Antibody Fv against a PemK family protein from Natrialbaceae

The target is a PemK family protein from the archaeal family Natrialbaceae, and the sequence shown may be just one domain of it. PemK proteins are best known as the toxin halves of toxin-antitoxin pairs. The structures and binding outcomes on this page are all computed; nothing here has been measured at the bench.

Target sequence: MASDLERCDVCYGDDPFKGADYSRPWVLISNESQPFQGDQYIALALTTRTWHDGFVRIPDDAWVEGGTPKSSSIVPWSVETIDANDIEFRQGRLETALVDETVATLTEYVS

The binder is an antibody Fv, and this is where it begins.

Starting design, VH and VL: VH: QVQLQESGPGLVKPSETLSLTCTVSGYSITSTSRWNWIRQPFGKGLEWMGYIDEDGNTNFNPSLKNRVTISRDTSKNQFSLKLSSVTAADTAVYYCARGVPEGIFMYWGQGTTVTVSS VL: DIQMTQSPSSLSASVGDRVTITCRASQDISNKLNWYQQKPGKAPKLLIYYRGVLYSGVPSRFSGSGSGTDYTFTISSLQPEDIATYFCQQAYSDLTTFGGGTKLEIK

Here is the predicted structure of the unmutated complex.
């Protein structure tokens, strides 16, 4: 709301697993149906690692806006709730089709 | 909330070594970032000098690499610049900056003026 | 080295004017171009990164566009507080380089 962040935005913020000293890009996957959307977001981590076949590669043309310094992939099982106060800045935005594909992959792991 | 502050002598004699320290608060220098030195001669443009990253790896501007050393003291949350064999051409405002994401300078110190004069 | 050619070097405009500054890179930099504002006696301040992403707290009158080698920075309606020097910077290479700057003054 105040930051105007929404689904498909990529944001830079703390990694809850690695603590406050570790920040990384996150793609927001939650929409307005999430009860606390705007205060909290459901997100998936981005990684520069290429060693896992399950990563969803982000092609350069999937960036609607912005990007990452290095080629990155989305980790479809890295589901976290990210507090809006832990987001440092908005880094860009991904094509809806790529985010939908990644969410479909996540759903395969939990359904 | 992240703050950077340069410190060091404002006057350096020719042929000596310029030495500056950047003190970082509100963020650990071992966290994911590049820690940069950038300089600006008076009334002129900006020149990137080099960085040290969260793992201690360095990269320097090739035009300066034989004279530039960047190091860090993680216990004090500081990183430092040394520029050897200075001349009047090295007179500038020196900035430290946090590059996050890589190559994007979101956080800058206030700058410190270094004059190289006999 | 990737050379950044910024134009004009100086510019005078009136409050309310649309202001345009350009940067040309010596090679394709894949939209990895940033814009900074530097007010007299102050450190540069990031305004725009990755061509067109506004940094947090930057007014919406500032915008960036372009692709390949040619990039444009625009202030849609110039305000008195926009007096500054503006720099572009390519972040495509680890050897990052800045444009020569554009000094913006109010008539």
């Amino acid at each position: 709301m105040a930051s105007d962040l929404e689904r498909c935005d990529v944001c830079y913020g703390d990694d809850p697993f690695k603590g406050a000293d570790y920040s990384r890009p996150w793609v927001l996957i939650s929409n307005e149906s999430q009860p606390f959307q705007g205060d909290q977001y459901i997100a998936l981590a981005l990684t520069t690692r290429t060693w896992h076949d399950g990563f969803v590669r982000i092609p350069d043309d999937a960036w609607v806006e912005g990007g990452t310094p290095k080629s990155s992939s989305i980790v479809p099982w890295s589901v976290e709730t990210i507090d809006a106060n832990d987001i440092e800045f908005r880094q860009g935005r991904l094509e809806t089709a790529l985010v939908d594909e990644t969410v479909a992959t996540l759903t395969e792991y939990v359904s | 909330q992240v703050q950077l502050q340069e410190s060091g002598p404002g006057l350096v004699k020719p042929s000596e070594t310029l030495s500056l320290t950047c003190t970082v608060s509100g963020y650990s220098i071992t966290s994911t970032s590049r820690w940069n030195w950038i300089r600006q001669p008076f009334g002129k443009g900006l020149e990137w000098m080099g960085y040290i990253d969260e793992d201690g790896n360095t990269n320097f501007n090739p035009s300066l690499k034989n004279r530039v050393t960047i190091s860090r003291d993680t216990s004090k949350n500081q990183f430092s610049l040394k520029l050897s064999s200075v001349t009047a051409a090295d007179t500038a405002v020196y900035y430290c900056a946090r590059g996050v994401p890589e190559g994007i300078f979101m956080y800058w110190g206030q700058g410190t003026t270094v004059t190289v004069s006999s | 080295d990737i050379q950044m050619t910024q134009s004009p070097s100086s510019l005078s405009a009136s409050v309310g004017d649309r202001v345009t500054i350009t940067c040309r890179a010596s090679q394709d930099i894949s939209n990895k171009l940033n814009w900074y504002q530097q007010k007299p006696g102050k450190a540069p301040k990031l305004l725009i990164y990755y061509r067109g992403v506004l940094y947090s707290g930057v007014p919406s009158r500032f915008s960036g566009s372009g692709s390949g080698t040619d990039y444009t920075f625009t202030i849609s309606s110039l305000q008195p507080e926009d007096i500054a020097t503006y720099f572009c910077q390519q972040a495509y290479s680890d050897l990052t380089t800045f444009g020569g700057g554009t000094k913006l003054e109010i008539k």

Residues are numbered sequentially along each chain, not by an antibody scheme. The target site combines strand residues (Y12, S23, E88, F89, R90, Q91) with loop residues (D21, Y22, E65, G66, G67, T68, P69, K70). It offers a greasy patch around Y12, P69 and F89, charges at E88 and K70, and a glycine-rich loop. In the starting model, VH CDR-H1 sits by D21 and Y12, and CDR-H3 lies over P69, F89 and E88. VL covers the 65-70 loop and reaches R90 and Q91.

Step 1. The mutation is S31G in CDR-H1 of VH. S31 hydrogen-bonds through its side chain to the backbone of target D21 and packs against that residue. I'd call S31G a predicted winner for binding the target, and it is carried forward. G31 makes only slight contact with D21 and Y22, while neighbouring T32 gains a backbone-to-backbone hydrogen bond with D21. Glycine is small and flexible, which may let T32 settle there.

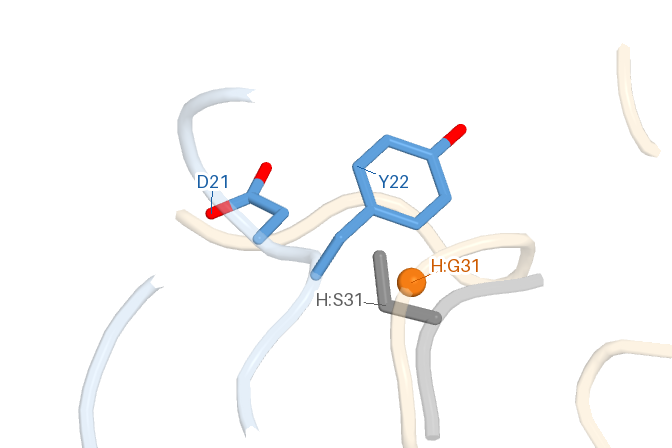
VH S31G beside target residues D21 and Y22, with the old side chain in gray, the new one in orange and the target in blue. Each close-up shows one of several predicted models, with close polar atoms joined by dashes; only those that persist from model to model count as bonds in the text.

Step 2. The mutation is P101L in CDR-H3 of VH. P101 packs on target P69, F89 and Q91. With P101L, predicted binding comes out far stronger than for the working design, so L101 is carried forward. L101 keeps those contacts and adds Y12. Nearby, VH E102 gains a salt bridge with target K70, and VH R34 no longer sits close to that like charge. V100 gives up its packing on Y12, and VL Y50 its hydrogen bond to G67. Leucine's larger greasy side chain probably suits this patch better.

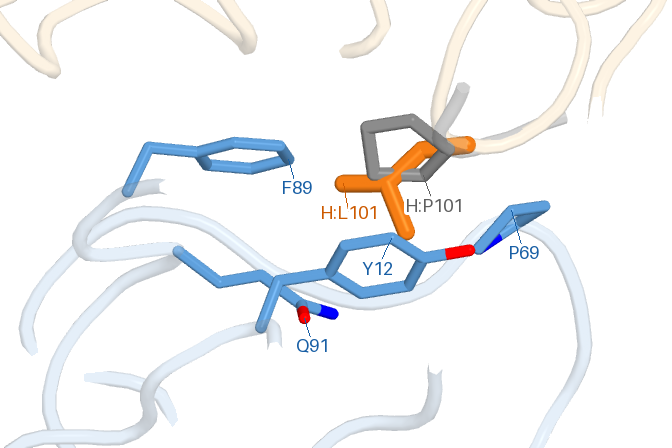
VH P101L over target residues Y12, P69, F89 and Q91.

Step 3. The mutation is Y49H in VL, a framework position next to CDR-L2. Y49 packs on target F89 and hydrogen-bonds to the backbone of R90. If Y49H is applied to the binder, predicted binding will stay about flat; the working design keeps Y49. H49 holds both contacts and also packs on Q91. Histidine is aromatic and can hydrogen-bond too, which likely explains the even result.

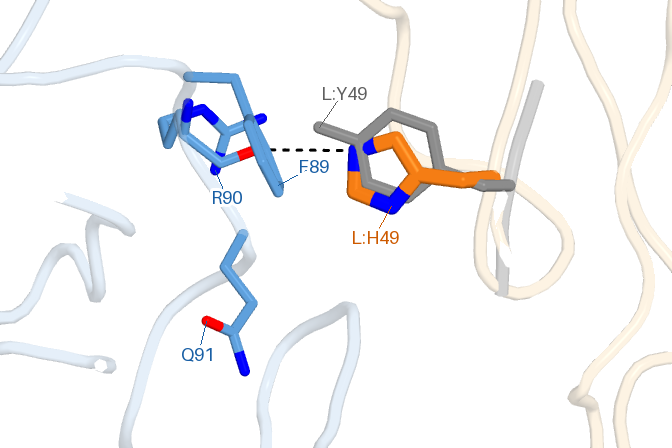
VL Y49H near target residues F89, R90 and Q91.

Step 4. The mutation is K32A in CDR-L1 of VL. K32 packs on target P69, and its side chain hydrogen-bonds to the backbone of T68. The outcome of K32A is a predicted loss of binding to the target, and K32 stays. A32 has no steady target contact, and VH L101 and E102 both stop packing on P69. Alanine is too short and nonpolar to replace the lysine's hydrogen bond, a likely part of the loss.

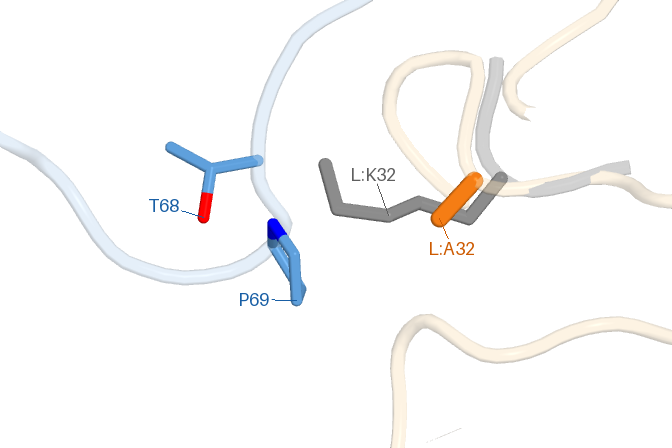
VL K32A near target residues T68 and P69.

Step 5. The mutation is L101V in CDR-H3 of VH. L101 packs on target Y12, P69, F89 and Q91. Per the run, L101V appears to compromise predicted binding, and L101 stays. V101 still touches the same four residues, so the list of contacts doesn't explain the drop. Valine is smaller, and may fill the greasy patch less well.

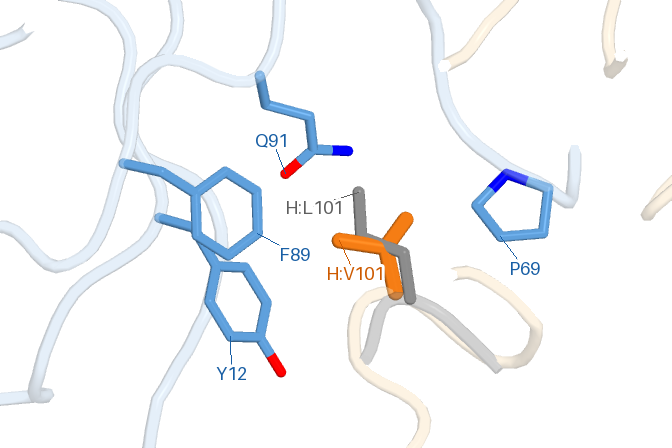
VH L101V over target residues Y12, P69, F89 and Q91.

Step 6. The mutation is Y50T in CDR-L2 of VL. Y50 packs on target G66, G67 and T68. I'd call Y50T a predicted loser for binding the target, and Y50 stays. T50 reaches only G66, and VL K32 loses its hydrogen bond to the T68 backbone. Threonine lacks the broad aromatic ring that can cover this loop, a probable cause.

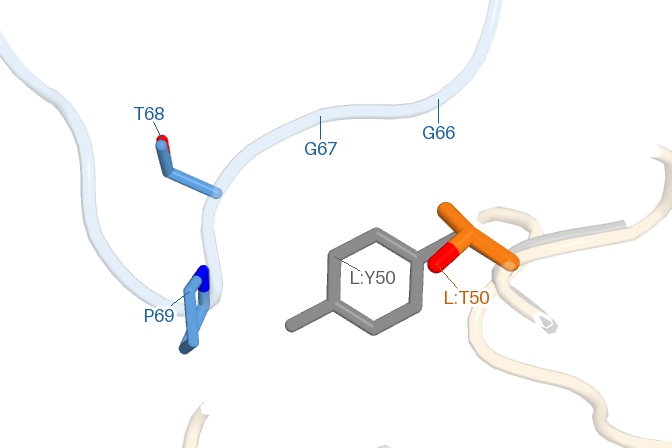
VL Y50T near target residues G66, G67, T68 and P69.

Step 7. The mutation is L101I in CDR-H3 of VH, where L101 packs on target Y12, P69, F89 and Q91. With L101I, predicted binding comes out far weaker than for the working design, which keeps L101. I101 touches the same four residues. Elsewhere, VH T32 gains packing on Y22 and S23, but VL K32 loses its hydrogen bond to T68. Isoleucine matches leucine in size and greasiness, so the difference may lie in its branched shape.

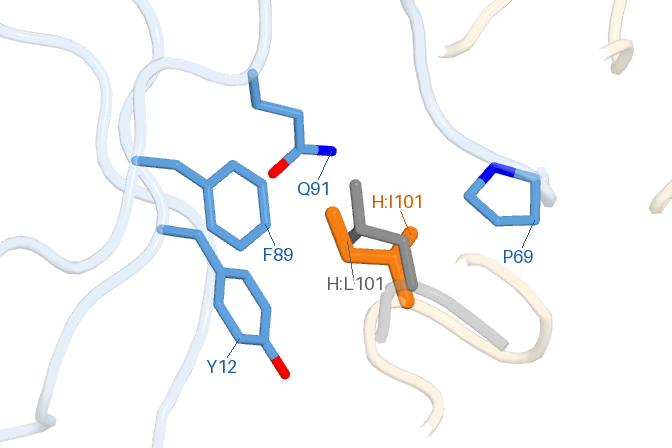
VH L101I over target residues Y12, P69, F89 and Q91.

Step 8. The mutation is Y107N in CDR-H3 of VH. The side chain of Y107 hydrogen-bonds to target E88. If Y107N is applied to the binder, predicted binding will hold about level, and Y107 stays. N107 makes only faint contact with E88, and VL K32 loses its hydrogen bond to T68, while VH V100 gains packing on Y12. VH R98 also pairs with E88, its opposite charge, which may make the tyrosine's hydrogen bond less important.

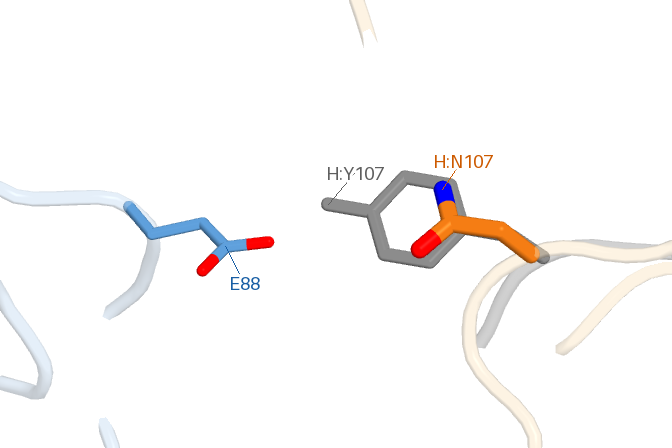
VH Y107N beside target residue E88.

Step 9. The mutation is L101N in CDR-H3 of VH, again replacing the leucine that packs on target Y12, P69, F89 and Q91. The outcome of L101N is a predicted loss of binding to the target, and L101 stays. N101 still packs on Y12, P69 and F89, and hydrogen-bonds to Q91. VH R34 is again close to K70, a like charge. A polar side chain is probably a poor match for the greasy patch, even with the new hydrogen bond.

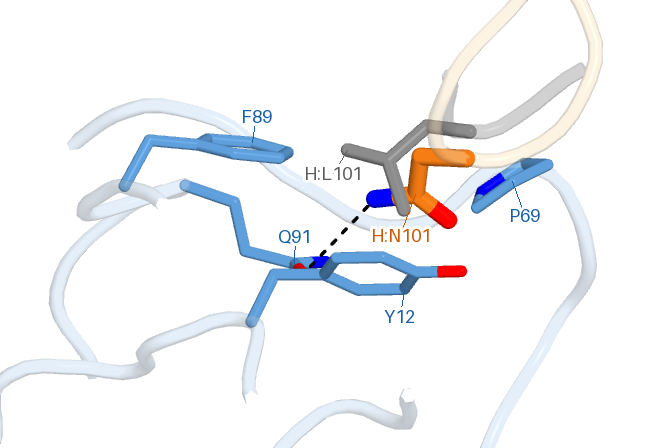
VH L101N over target residues Y12, P69, F89 and Q91.

Step 10. The mutation is K32Y in CDR-L1 of VL. K32 hydrogen-bonds to the T68 backbone of the target and packs on P69. Per the run, K32Y appears to compromise predicted binding badly, and K32 stays. Y32 keeps both contacts and adds packing on T68, while VL Y50 gains a hydrogen bond to the G67 backbone. The contacts therefore don't explain the large drop.

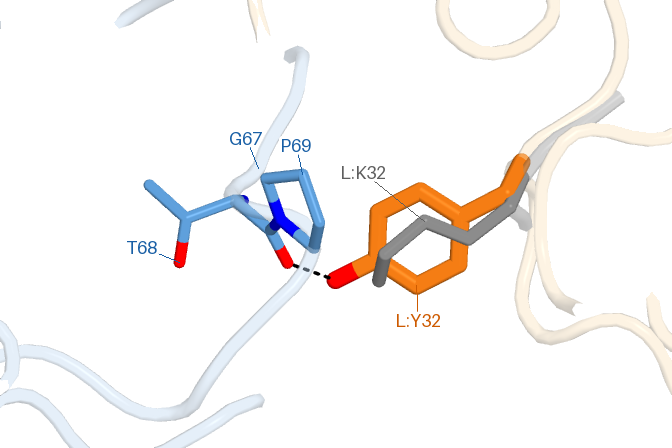
VL K32Y near target residues G67, T68 and P69.

Step 11. The mutation is T32I in CDR-H1 of VH. T32 shares a backbone-to-backbone hydrogen bond with target D21, and its side chain hydrogen-bonds to the backbone of S23. I'd call T32I a heavy predicted loser for binding the target, and T32 stays. Both hydrogen bonds are gone, leaving I32 in loose contact with Y12, D21 and S23. Isoleucine's side chain cannot hydrogen-bond, which likely accounts for part of the loss.

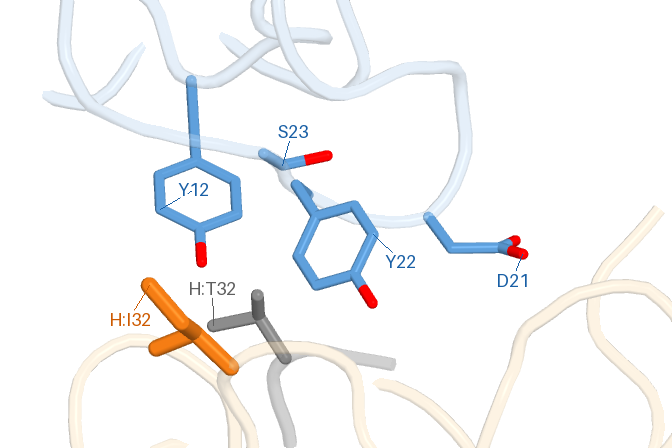
VH T32I near target residues Y12, D21, Y22 and S23.

Step 12. The mutation is Y55R in CDR-L2 of VL. Y55 has no steady contact with the target. With Y55R, predicted binding comes out stronger than for the working design, and R55 is carried forward. R55 has no steady target contact either. The change adds a positive charge, but the contacts don't show why it should help.

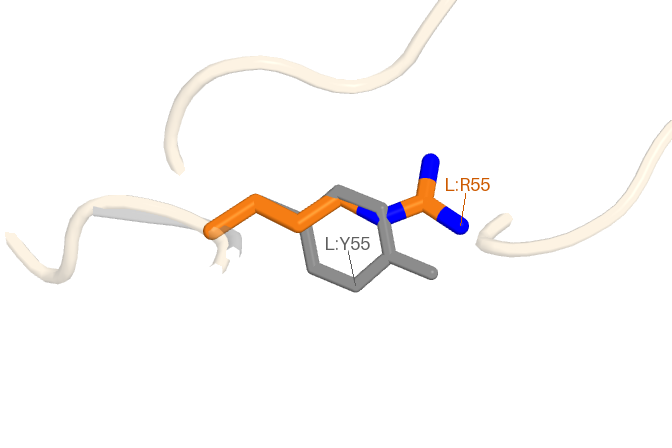
VL Y55R, with no target residue close enough to be drawn.

Step 13. The mutation is Y50V in CDR-L2 of VL, where Y50 packs on target G66, G67 and T68. If Y50V is applied to the binder, predicted binding will go down, so Y50 stays. V50 packs only on G66, and VL K32 again loses its hydrogen bond to T68. Valine is greasy but small and not aromatic, so it probably covers too little of the loop.

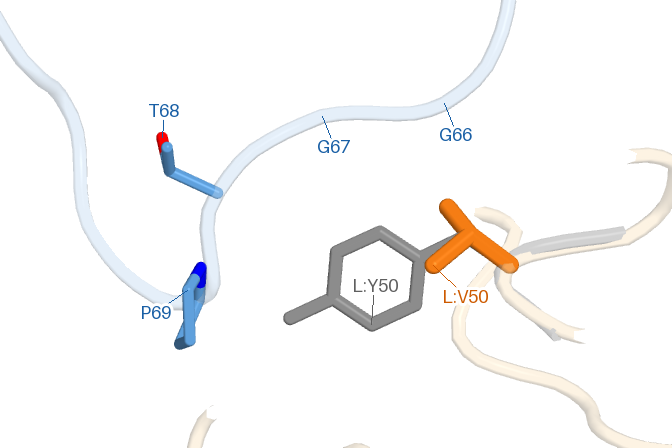
VL Y50V near target residues G66, G67, T68 and P69.

Step 14. The mutation is Y27F in CDR-H1 of VH. Y27 packs on target D21, with side-chain hydrogen bonds to the D21 backbone and to S23. The outcome of Y27F is no real change in predicted binding to the target, and Y27 stays. F27 still packs on D21 but has no hydroxyl, so both hydrogen bonds go; VH S28 also stops packing on D21. The retained aromatic ring may be what matters most here.

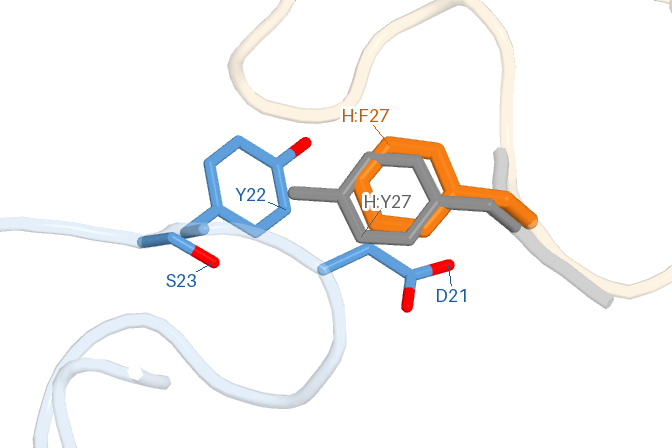
VH Y27F near target residues D21, Y22 and S23.

Step 15. The mutation is Y50Q in CDR-L2 of VL, at the tyrosine that packs on target G66, G67 and T68. Per the run, Y50Q appears to compromise predicted binding severely, and Y50 stays. Q50 packs on G66 and hydrogen-bonds to the G67 backbone. That polar contact evidently doesn't make up for the lost aromatic ring in the model.

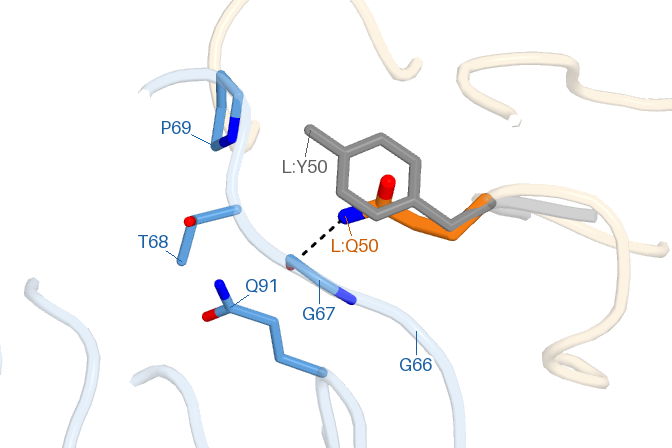
VL Y50Q near target residues G66, G67, T68, P69 and Q91.

Step 16. The mutation is L101I in VH once more, now with R55 present in VL. L101 still packs on target Y12, P69, F89 and Q91. I'd call L101I a heavy predicted loser for binding the target here too, and L101 stays. I101 touches the same four residues, but VH E102 loses its salt bridge with K70 and VL K32 its hydrogen bond to T68. As before, side-chain shape is a plausible cause.

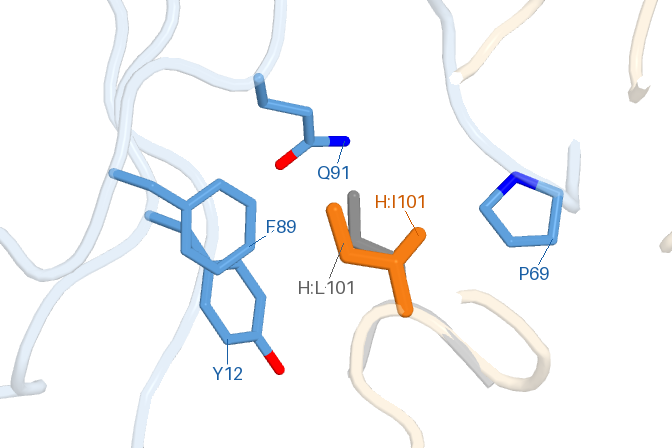
VH L101I, on the design carrying VL R55, over target residues Y12, P69, F89 and Q91.

The overall best is the working design after step 12. It carries S31G and P101L in VH and Y55R in VL, and its predicted binding is far stronger than the starting design's. The model is confident in its interface.

Final design, VH and VL: VH: QVQLQESGPGLVKPSETLSLTCTVSGYSITGTSRWNWIRQPFGKGLEWMGYIDEDGNTNFNPSLKNRVTISRDTSKNQFSLKLSSVTAADTAVYYCARGVLEGIFMYWGQGTTVTVSS VL: DIQMTQSPSSLSASVGDRVTITCRASQDISNKLNWYQQKPGKAPKLLIYYRGVLRSGVPSRFSGSGSGTDYTFTISSLQPEDIATYFCQQAYSDLTTFGGGTKLEIK

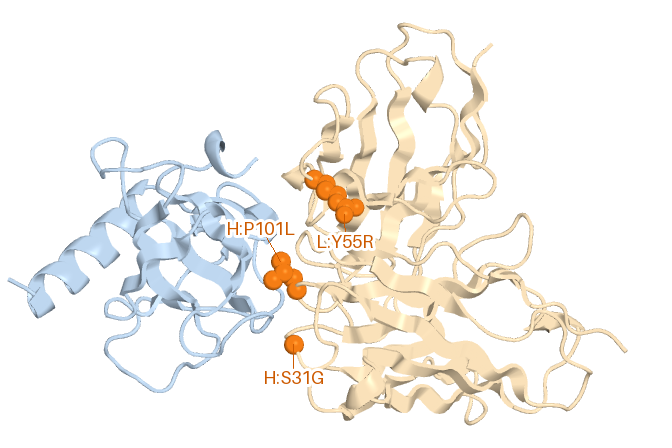
The whole final complex, with the target in pale blue, the binder in pale orange and the side chains that differ from the start as orange spheres.

What this target wants from a binder

The predictions favor a leucine at VH 101, over the greasy patch of Y12, P69 and F89. Proline, valine, isoleucine and asparagine all fare worse there, though most keep similar contacts, so shape seems to count as well as greasiness. Beside it, E102 can pair with K70 and R98 with E88, but neither was mutated, so their worth is untested.

At VL 50, the predictions favor a tyrosine across the G66-T68 loop; threonine, valine and glutamine all lose ground. At VL 32 they favor lysine over alanine or tyrosine, and tyrosine's failure shows that keeping the hydrogen bond to T68 is not enough. In CDR-H1, they favor glycine at VH 31 and a threonine at VH 32 that can hydrogen-bond near D21 and S23; a greasy isoleucine is best avoided there.

Some positions look tolerant: VH Y27F, VH Y107N and VL Y49H leave predicted binding about level. Arginine at VL 55 is favored too, for reasons the contacts don't reveal.